The target is the antitoxin subunit of a Lactobacillus toxin-antitoxin system.

Target sequence: MTESIKTPTVAETINDEYLQPLGLSTTDLAQAIHVPAARIKDILHGSQEITADISLRLAKFFGVSDAYFLNLQSDIDLRDAKKHLSRDLSAIKPFTEVQAKNKESLN

Starting nanobody binder, numbered sequentially along the chain: EVQLVESGGGVVQPGGSLRLSCVASRIIVDIDIMAWYRQTPGNQRDWLATIRSSGRTNYADSVKGRFTVSRDNAKNTVYLQMNSLRPEDTALYYCRDQDDGYWGQGTLVTVSS

Here is the predicted structure of the unmutated complex.
Amino acid sequence: MTESIKTPTVAETINDEYLQPLGLSTTDLAQAIHVPAARIKDILHGSQEITADISLRLAKFFGVSDAYFLNLQSDIDLRDAKKHLSRDLSAIKPFTEVQAKNKESLN
Amino acid sequence: EVQLVESGGGVVQPGGSLRLSCVASRIIVDIDIMAWYRQTPGNQRDWLATIRSSGRTNYADSVKGRFTVSRDNAKNTVYLQMNSLRPEDTALYYCRDQDDGYWGQGTLVTVSS
Repeated sequence: MTESIKTPTVAETINDEYLQPLGLSTTDLAQAIHVPAARIKDILHGSQEITADISLRLAKFFGVSDAYFLNLQSDIDLRDAKKHLSRDLSAIKPFTEVQAKNKESLN
Repeated sequence: EVQLVESGGGVVQPGGSLRLSCVASRIIVDIDIMAWYRQTPGNQRDWLATIRSSGRTNYADSVKGRFTVSRDNAKNTVYLQMNSLRPEDTALYYCRDQDDGYWGQGTLVTVSS
């Protein structure tokens, strides 16, 4: 059956799970991690991805592992890409399958 | 800078409904993330709901299914429709520009029998 609950983005997760429960604005976060506010706004609006630099700064500020936000972004991006690419991916044959077929024809 | 003015608070009985409004001094389409919070005496402000310029919304578990946030960019207004109100919903309600952290002055909601 289909999913009934939409998966949040990494930007939505940062805002909804960290900033809003702590009463922090986007500009407060930018100031706290010493990054220009425009850059953090772009990330939280979903127009820029999280870099290693930002993940380290967020990890320090929120007390999580260094790669926590990078890994979260990667997991969500992969999930989303699989949804859009499911038909295209099923058309790709693994190399070993192609190689086995070539050996069969040389027999 | 933005000024935010909440209105629509009042006294209602349990099970009643209210619609709160938050009017912004600048075009709210330029403010991506708007939020509603509430505060009881002696406590921190609790987040309730978020609405983005895309129309995407999210809600705290305590109000999910009872409260609905919406925005009308033509009127520079964000709304909070509150249904099935309970005495524990009694609080001062604030809207917030989540991007820059500006607060309104608040509007009081009292739910009493």

Nothing here is measured experimentally; all structures and binding effects are computational predictions.

Is mutating the binder's arginine 56 to histidine, in CDR2, predicted to let it engage the target more strongly? No, about as strongly. Arg56 forms a salt bridge with target Glu12 but also lies against the like-charged Lys6. Histidine touches Glu12 and drops both charge interactions, so loss and relief may cancel. The starting design remains the running best.

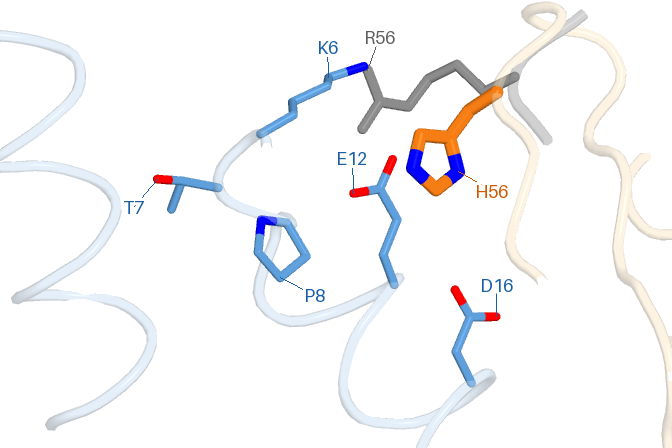
Arginine 56 (old, gray) to histidine (new, orange), with target residues including Lys6 and Glu12 in blue. Here and below, any dashes link polar atoms that lie close in one sampled model; the text follows the consensus of the predictions, so the two can differ.

Would aspartate 99 to serine, in CDR3, be classed as affinity-enhancing, affinity-reducing or neutral? Affinity-reducing, by prediction. Serine keeps the backbone hydrogen bonds to target Thr26 and Thr27 but loses aspartate's hydrogen bond and packing with target His45, probably through its shorter reach. Binder Asp32 picks up a bond to His45, while binder Gln98 loses one to target Gln20. Asp99 stays.

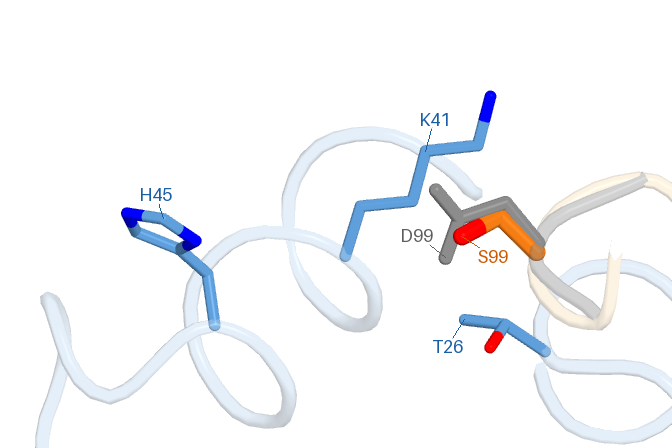
Aspartate 99 to serine, with target Thr26, Lys41 and His45.

What is the computed binding outcome of glutamine 98 to leucine, in CDR3? Greatly impaired binding. Gln98 lies against target Gln20 and hydrogen-bonds to it and to the backbones of Leu24 and Thr26. The variant cannot be placed reliably on the target, plausibly because leucine's side chain cannot hydrogen-bond. Gln98 stays.

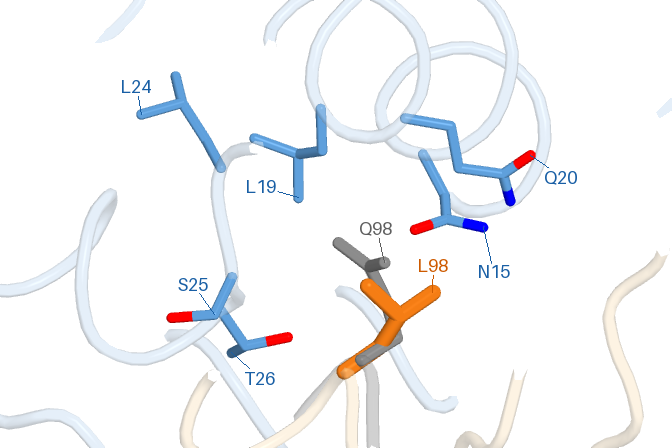
Glutamine 98 to leucine, with target Gln20, Leu24 and Thr26.

How does glutamine 98 to aspartate look for predicted binding? Very poor; binding deteriorates sharply. No dependable complex emerges, so polarity alone seems insufficient. Aspartate is shorter, charged and lacks the amide donor, and probably cannot span target Gln20 and Leu24 as glutamine does. It is rejected.

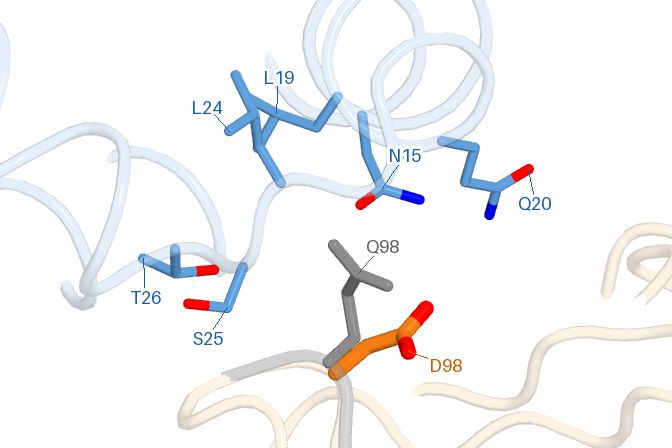
Glutamine 98 to aspartate, with target Gln20, Leu24 and Thr26.

Is it true that aspartate 32 to leucine in CDR1, with glycine 101 to leucine in CDR3, would leave binding unaffected? No, predicted binding drops steeply. Asp32 rests against target His45, and Gly101 grazes target Ser25. With both leucines the binder's position becomes uncertain. Lost polarity or added bulk could be responsible, and neither mutation is kept.

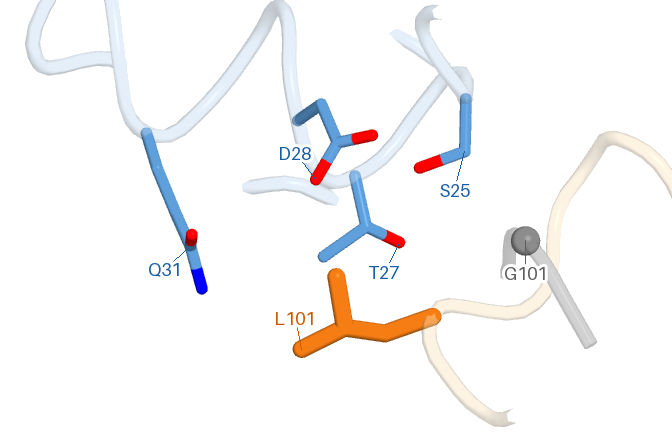
Glycine 101 to leucine, with target Ser25, Thr27 and Asp28.

With alanine 35 to histidine, in CDR1, is the binder expected to bind less or more avidly than the running best? Far less avidly. Ala35 just brushes target Gln20, which binder Trp47, Thr50 and Gln98 already surround. The variant has no trustworthy placement, suggesting that a ring does not fit here. Ala35 stays.

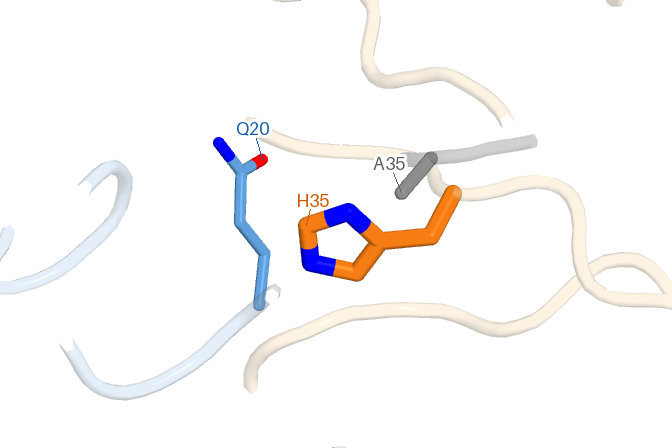
Alanine 35 to histidine, with target Gln20.

Will isoleucine 31 to methionine, in CDR1, strengthen modelled engagement? Yes, the binder is predicted to engage more strongly. Neither side chain makes lasting contact with the target, so the contacts here do not explain the gain. Elsewhere, binder Gln98 now touches target Asn15 and binder Asp99 touches target Lys41, hinting at an indirect adjustment. Met31 joins the running best.

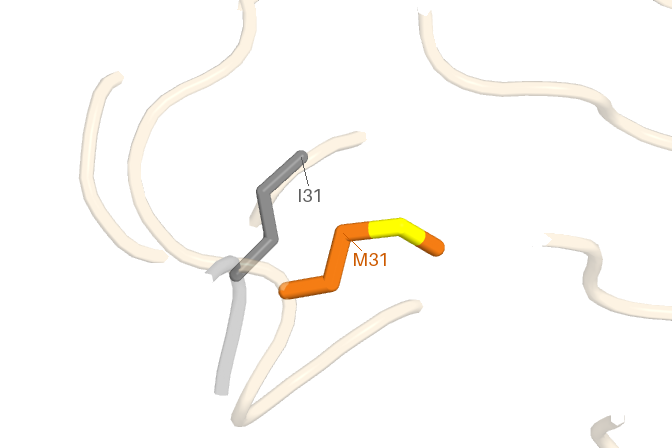
Isoleucine 31 to methionine, with no target residue close enough to be drawn.

Is isoleucine 33 to glutamine in CDR1, with glutamine 98 to tyrosine, affinity-enhancing, affinity-reducing or neutral? Strongly affinity-reducing, as computed. Ile33 lightly touches target Asn15, Gln20, Leu44 and His45, while Gln98 supplies its hydrogen-bond network. The variant finds no convincing arrangement, and this step cannot separate the two mutations. Both are dropped.

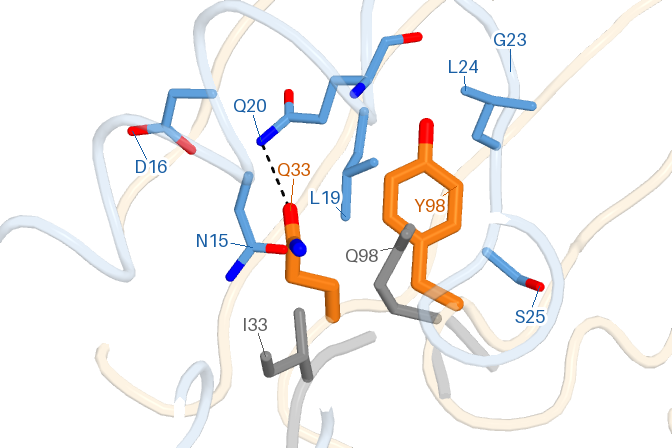
Glutamine 98 to tyrosine and isoleucine 33 to glutamine, with target Asn15, Gln20 and Leu24.

What binding outcome is predicted for arginine 56 to asparagine with glycine 101 to arginine? Severely impaired binding. The pair removes the charge that partners target Glu12 and puts a long side chain beside target Ser25, leaving no reliable complex. Since histidine is tolerated at 56, suspicion leans toward position 101, without proof. Neither is kept.

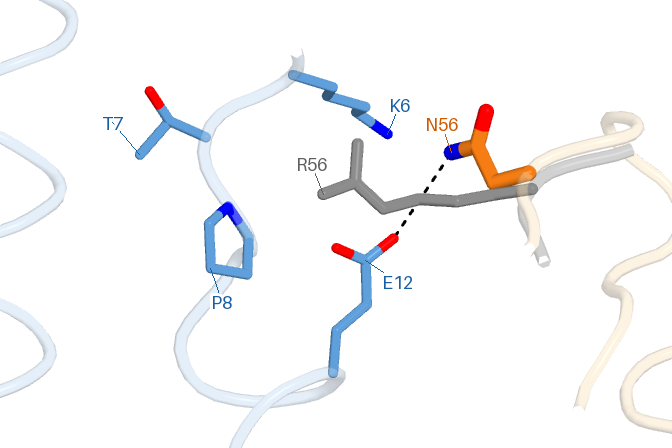
Arginine 56 to asparagine, with target Lys6 and Glu12.

How does glutamine 98 to tyrosine look on its own? Very poor; predicted binding deteriorates greatly. The binder again has no settled placement, so this mutation could account for the earlier loss alongside Gln33. A rigid ring probably cannot reproduce glutamine's fit among target Asn15, Gln20 and Leu24. Gln98 stays.

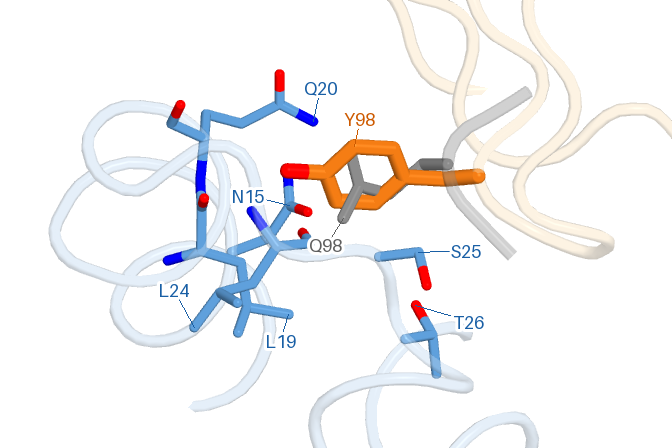
Glutamine 98 to tyrosine, laid onto the earlier design's pose, with target Asn15, Gln20 and Leu24.

Would arginine 56 to threonine, with aspartate 99 to glutamate, leave binding unaffected? No, computed binding drops. Thr56 only skims target Lys6 and Glu12, without the salt bridge. Glu99 keeps the backbone bonds to target Thr26 and Thr27 but loses contact with Lys41 and His45, suggesting that length matters as well as charge. Binder Arg52 also loses a bond to the backbone of target Leu44. The cost cannot be divided between the mutations, and both are discarded.

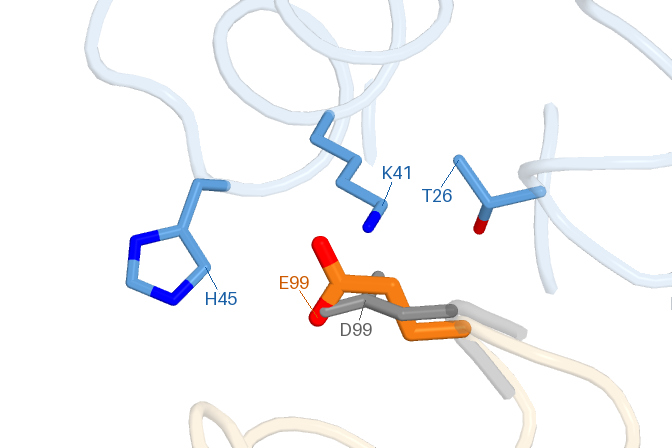
Aspartate 99 to glutamate, with target Thr26, Lys41 and His45.

Does aspartate 30 to asparagine, in CDR1, make the binder less or more avid than the running best? More avid, the prediction says. Both residues only graze target His45, and binder Asp99 actually loses packing against it, so the contacts do not explain the improvement. A neutral polar group may suit this edge better than an acid. Asn30 is carried forward.

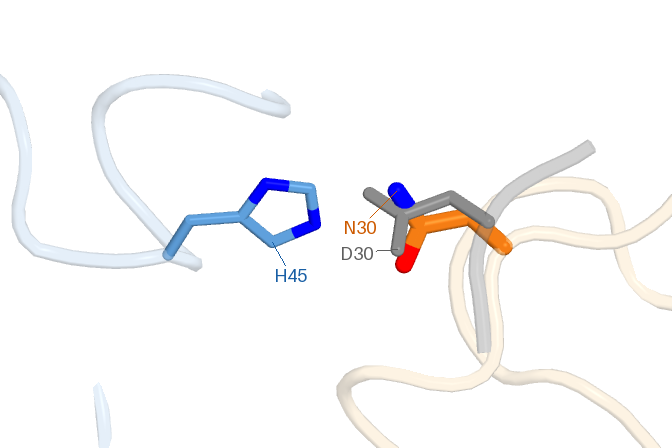
Aspartate 30 to asparagine, with target His45.

Will asparagine 30 to leucine let the binder engage more strongly? No, far less strongly in the model. The light touch on target His45 disappears, as do the salt bridges from binder Arg52 to target Asp16 and binder Arg96 to target Asp28. Neutrality alone is apparently not enough, and a hydrophobic residue may unsettle the loop. Asn30 stays.

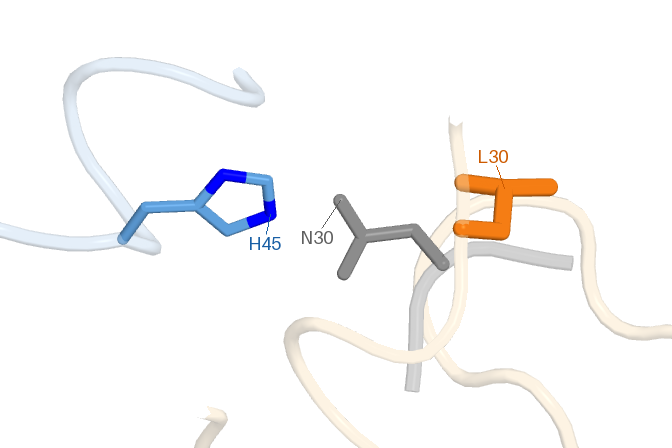
Asparagine 30 to leucine, with target His45.

Is asparagine 30 to aspartate, with isoleucine 33 to threonine, predicted to enhance affinity, reduce it or be neutral? To reduce it. Asp30 makes no lasting contact, and the smaller Thr33 skims target Asn15 and Gln20 but no longer reaches Leu44. Binder Tyr37 gains a hydrogen bond to target Gln20, while binder Gln98 loses one to target Thr26. Undoing the earlier gain at 30 probably contributes, leaving threonine's share unclear. Neither is kept.

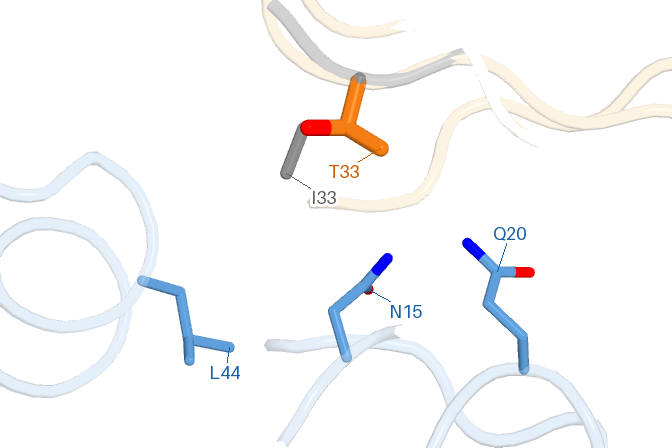
Isoleucine 33 to threonine, with target Asn15, Gln20 and Leu44.

What is the modelled outcome of arginine 52 to lysine, in CDR2? Impaired binding. Arg52 lies along target Glu12 and forms a salt bridge with Asp16 on the same helix. Lysine keeps the charge yet hardly reaches either, suggesting that arginine's longer reach and broad guanidinium group matter. Arg52 stays.

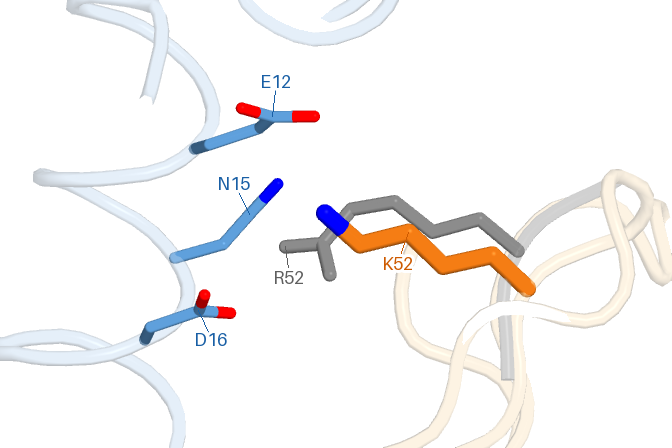
Arginine 52 to lysine, with target Glu12, Asn15 and Asp16.

How does glycine 101 to lysine look for binding? Very poor; predicted binding falls sharply. Glycine only brushes target Ser25, yet this mutation alone leaves the complex undefined, as do the pairs containing Leu101 or Arg101. CDR3 may need glycine's small size or backbone freedom here. Gly101 stays.

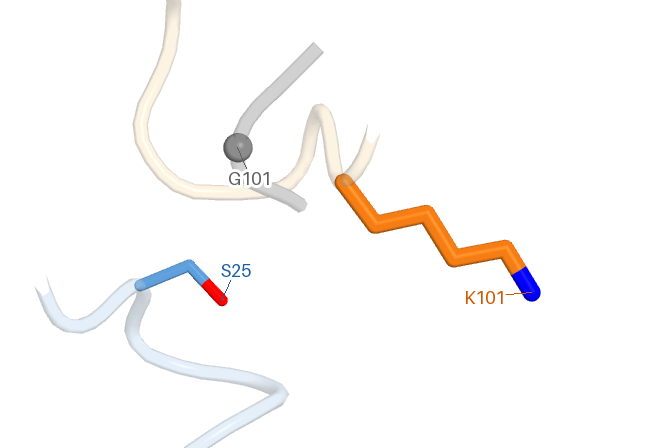
Glycine 101 to lysine, laid onto the earlier design's pose, with target Ser25.

Is it true that arginine 96 to serine with aspartate 100 to tyrosine, both in CDR3, would leave binding unaffected? No, computed binding drops heavily. Arg96 bonds to the backbone of target Gly23 and pairs with Asp28, while Asp100 bonds to target Thr27 and pairs with Lys41. Removing both complementary charges plausibly explains why no credible complex remains, though their separate roles are untested. Both mutations are rejected.

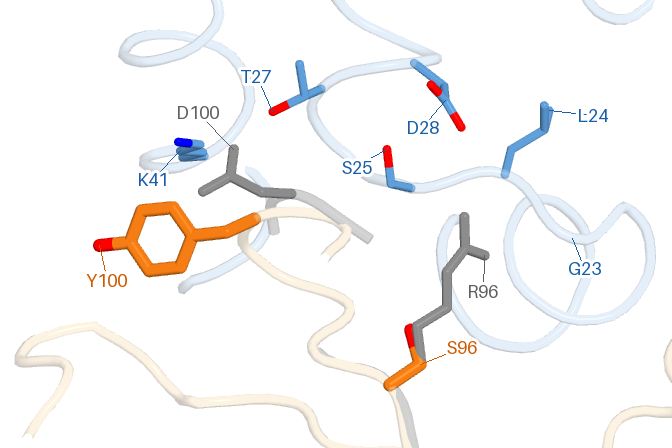
Aspartate 100 to tyrosine and arginine 96 to serine, laid onto the earlier design's pose, with target Gly23, Thr27, Asp28 and Lys41.

With glutamine 98 to arginine and aspartate 100 to serine, is binding expected to be less or more avid than in the running best? Far less avid. The pair replaces the amide beside target Gln20 with a longer, charged group and removes the partner of target Lys41. The placement becomes unreliable, and either mutation could be the cause. Neither is kept.

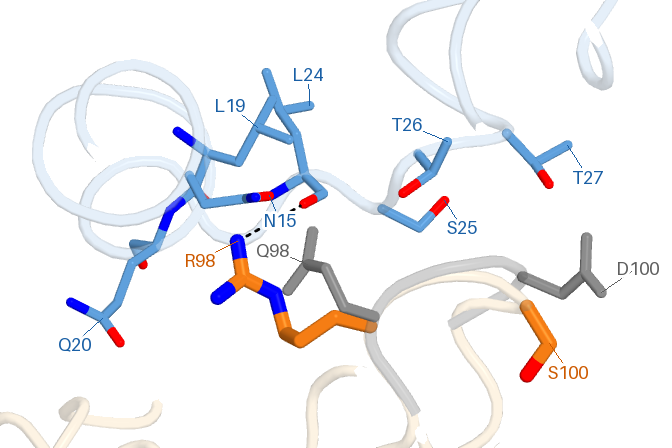
Glutamine 98 to arginine and aspartate 100 to serine, with target Gln20, Leu24, Thr26 and Thr27.

Will isoleucine 33 to tyrosine, with threonine 50 to arginine in CDR2, let the binder engage more strongly? Yes, more strongly by prediction. Where isoleucine makes only glancing contacts, Tyr33 nestles against target Glu12, Asn15 and Leu44 and hydrogen-bonds to the Leu44 backbone. Arg50 gives up threonine's hydrogen bond to target Gln20 but stays against it and forms a salt bridge with Asp16. Binder Arg52 trades its own Asp16 bridge for bonds to the backbones of target Leu44 and His45, and binder Arg96 loses its bridge to target Asp28. Fuller packing and the new charge pairing may both help, but neither mutation is isolated. Both are carried forward.

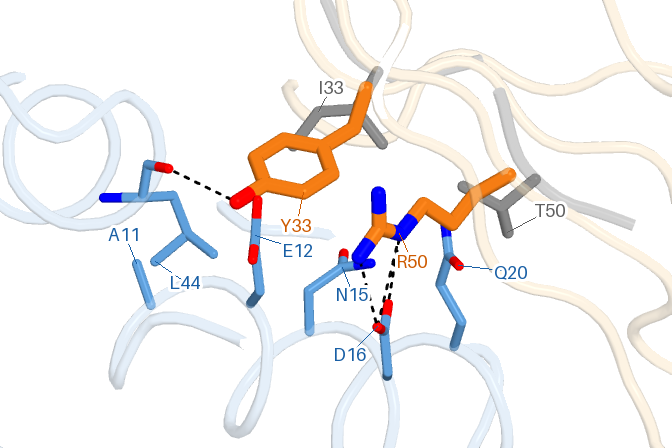
Isoleucine 33 to tyrosine and threonine 50 to arginine, with target Glu12, Asn15, Asp16, Gln20 and Leu44.

The best design overall combines Asn30, Met31, Tyr33 and Arg50. It is predicted to bind far better than the starting design, with a confidently modelled interface.

Final sequence: EVQLVESGGGVVQPGGSLRLSCVASRIIVNMDYMAWYRQTPGNQRDWLARIRSSGRTNYADSVKGRFTVSRDNAKNTVYLQMNSLRPEDTALYYCRDQDDGYWGQGTLVTVSS

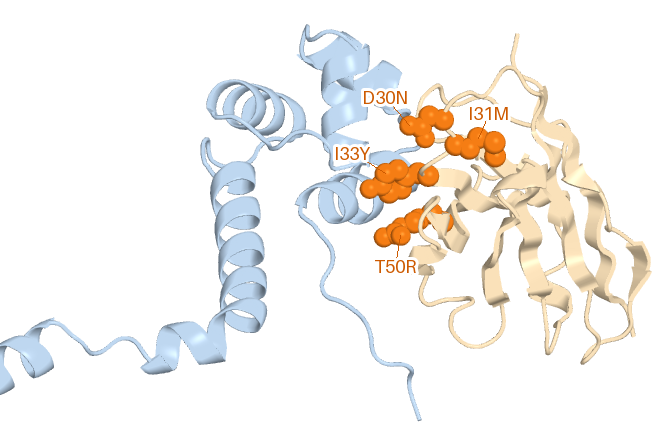
The whole final complex, with the target pale blue, the binder pale orange and side chains that differ from the start as orange spheres.

The predictions favor a binder that surrounds target Gln20 with Tyr37, Trp47, Arg50 and, above all, Gln98, whose amide none of the tested replacements matches. Against the acidic helix bearing target Glu12 and Asp16, they favor arginines at binder positions 50 and 52 and a hydrogen bond from Asn58, while position 56 accepts arginine or histidine. In CDR3 they favor keeping Arg96 by target Gly23, and short acidic side chains at 99 and 100 toward target Thr27, Lys41 and His45. In CDR1 they favor a neutral amide at 30, which hydrogen-bonds to target His45 in the final model, methionine at 31, and tyrosine at 33 reaching target Leu44, at least alongside Arg50. They disfavor replacing Gln98, shortening Arg52 to lysine, serine at 99, leucine at 30, and added bulk at Ala35 or Gly101, however little those two small residues touch the target.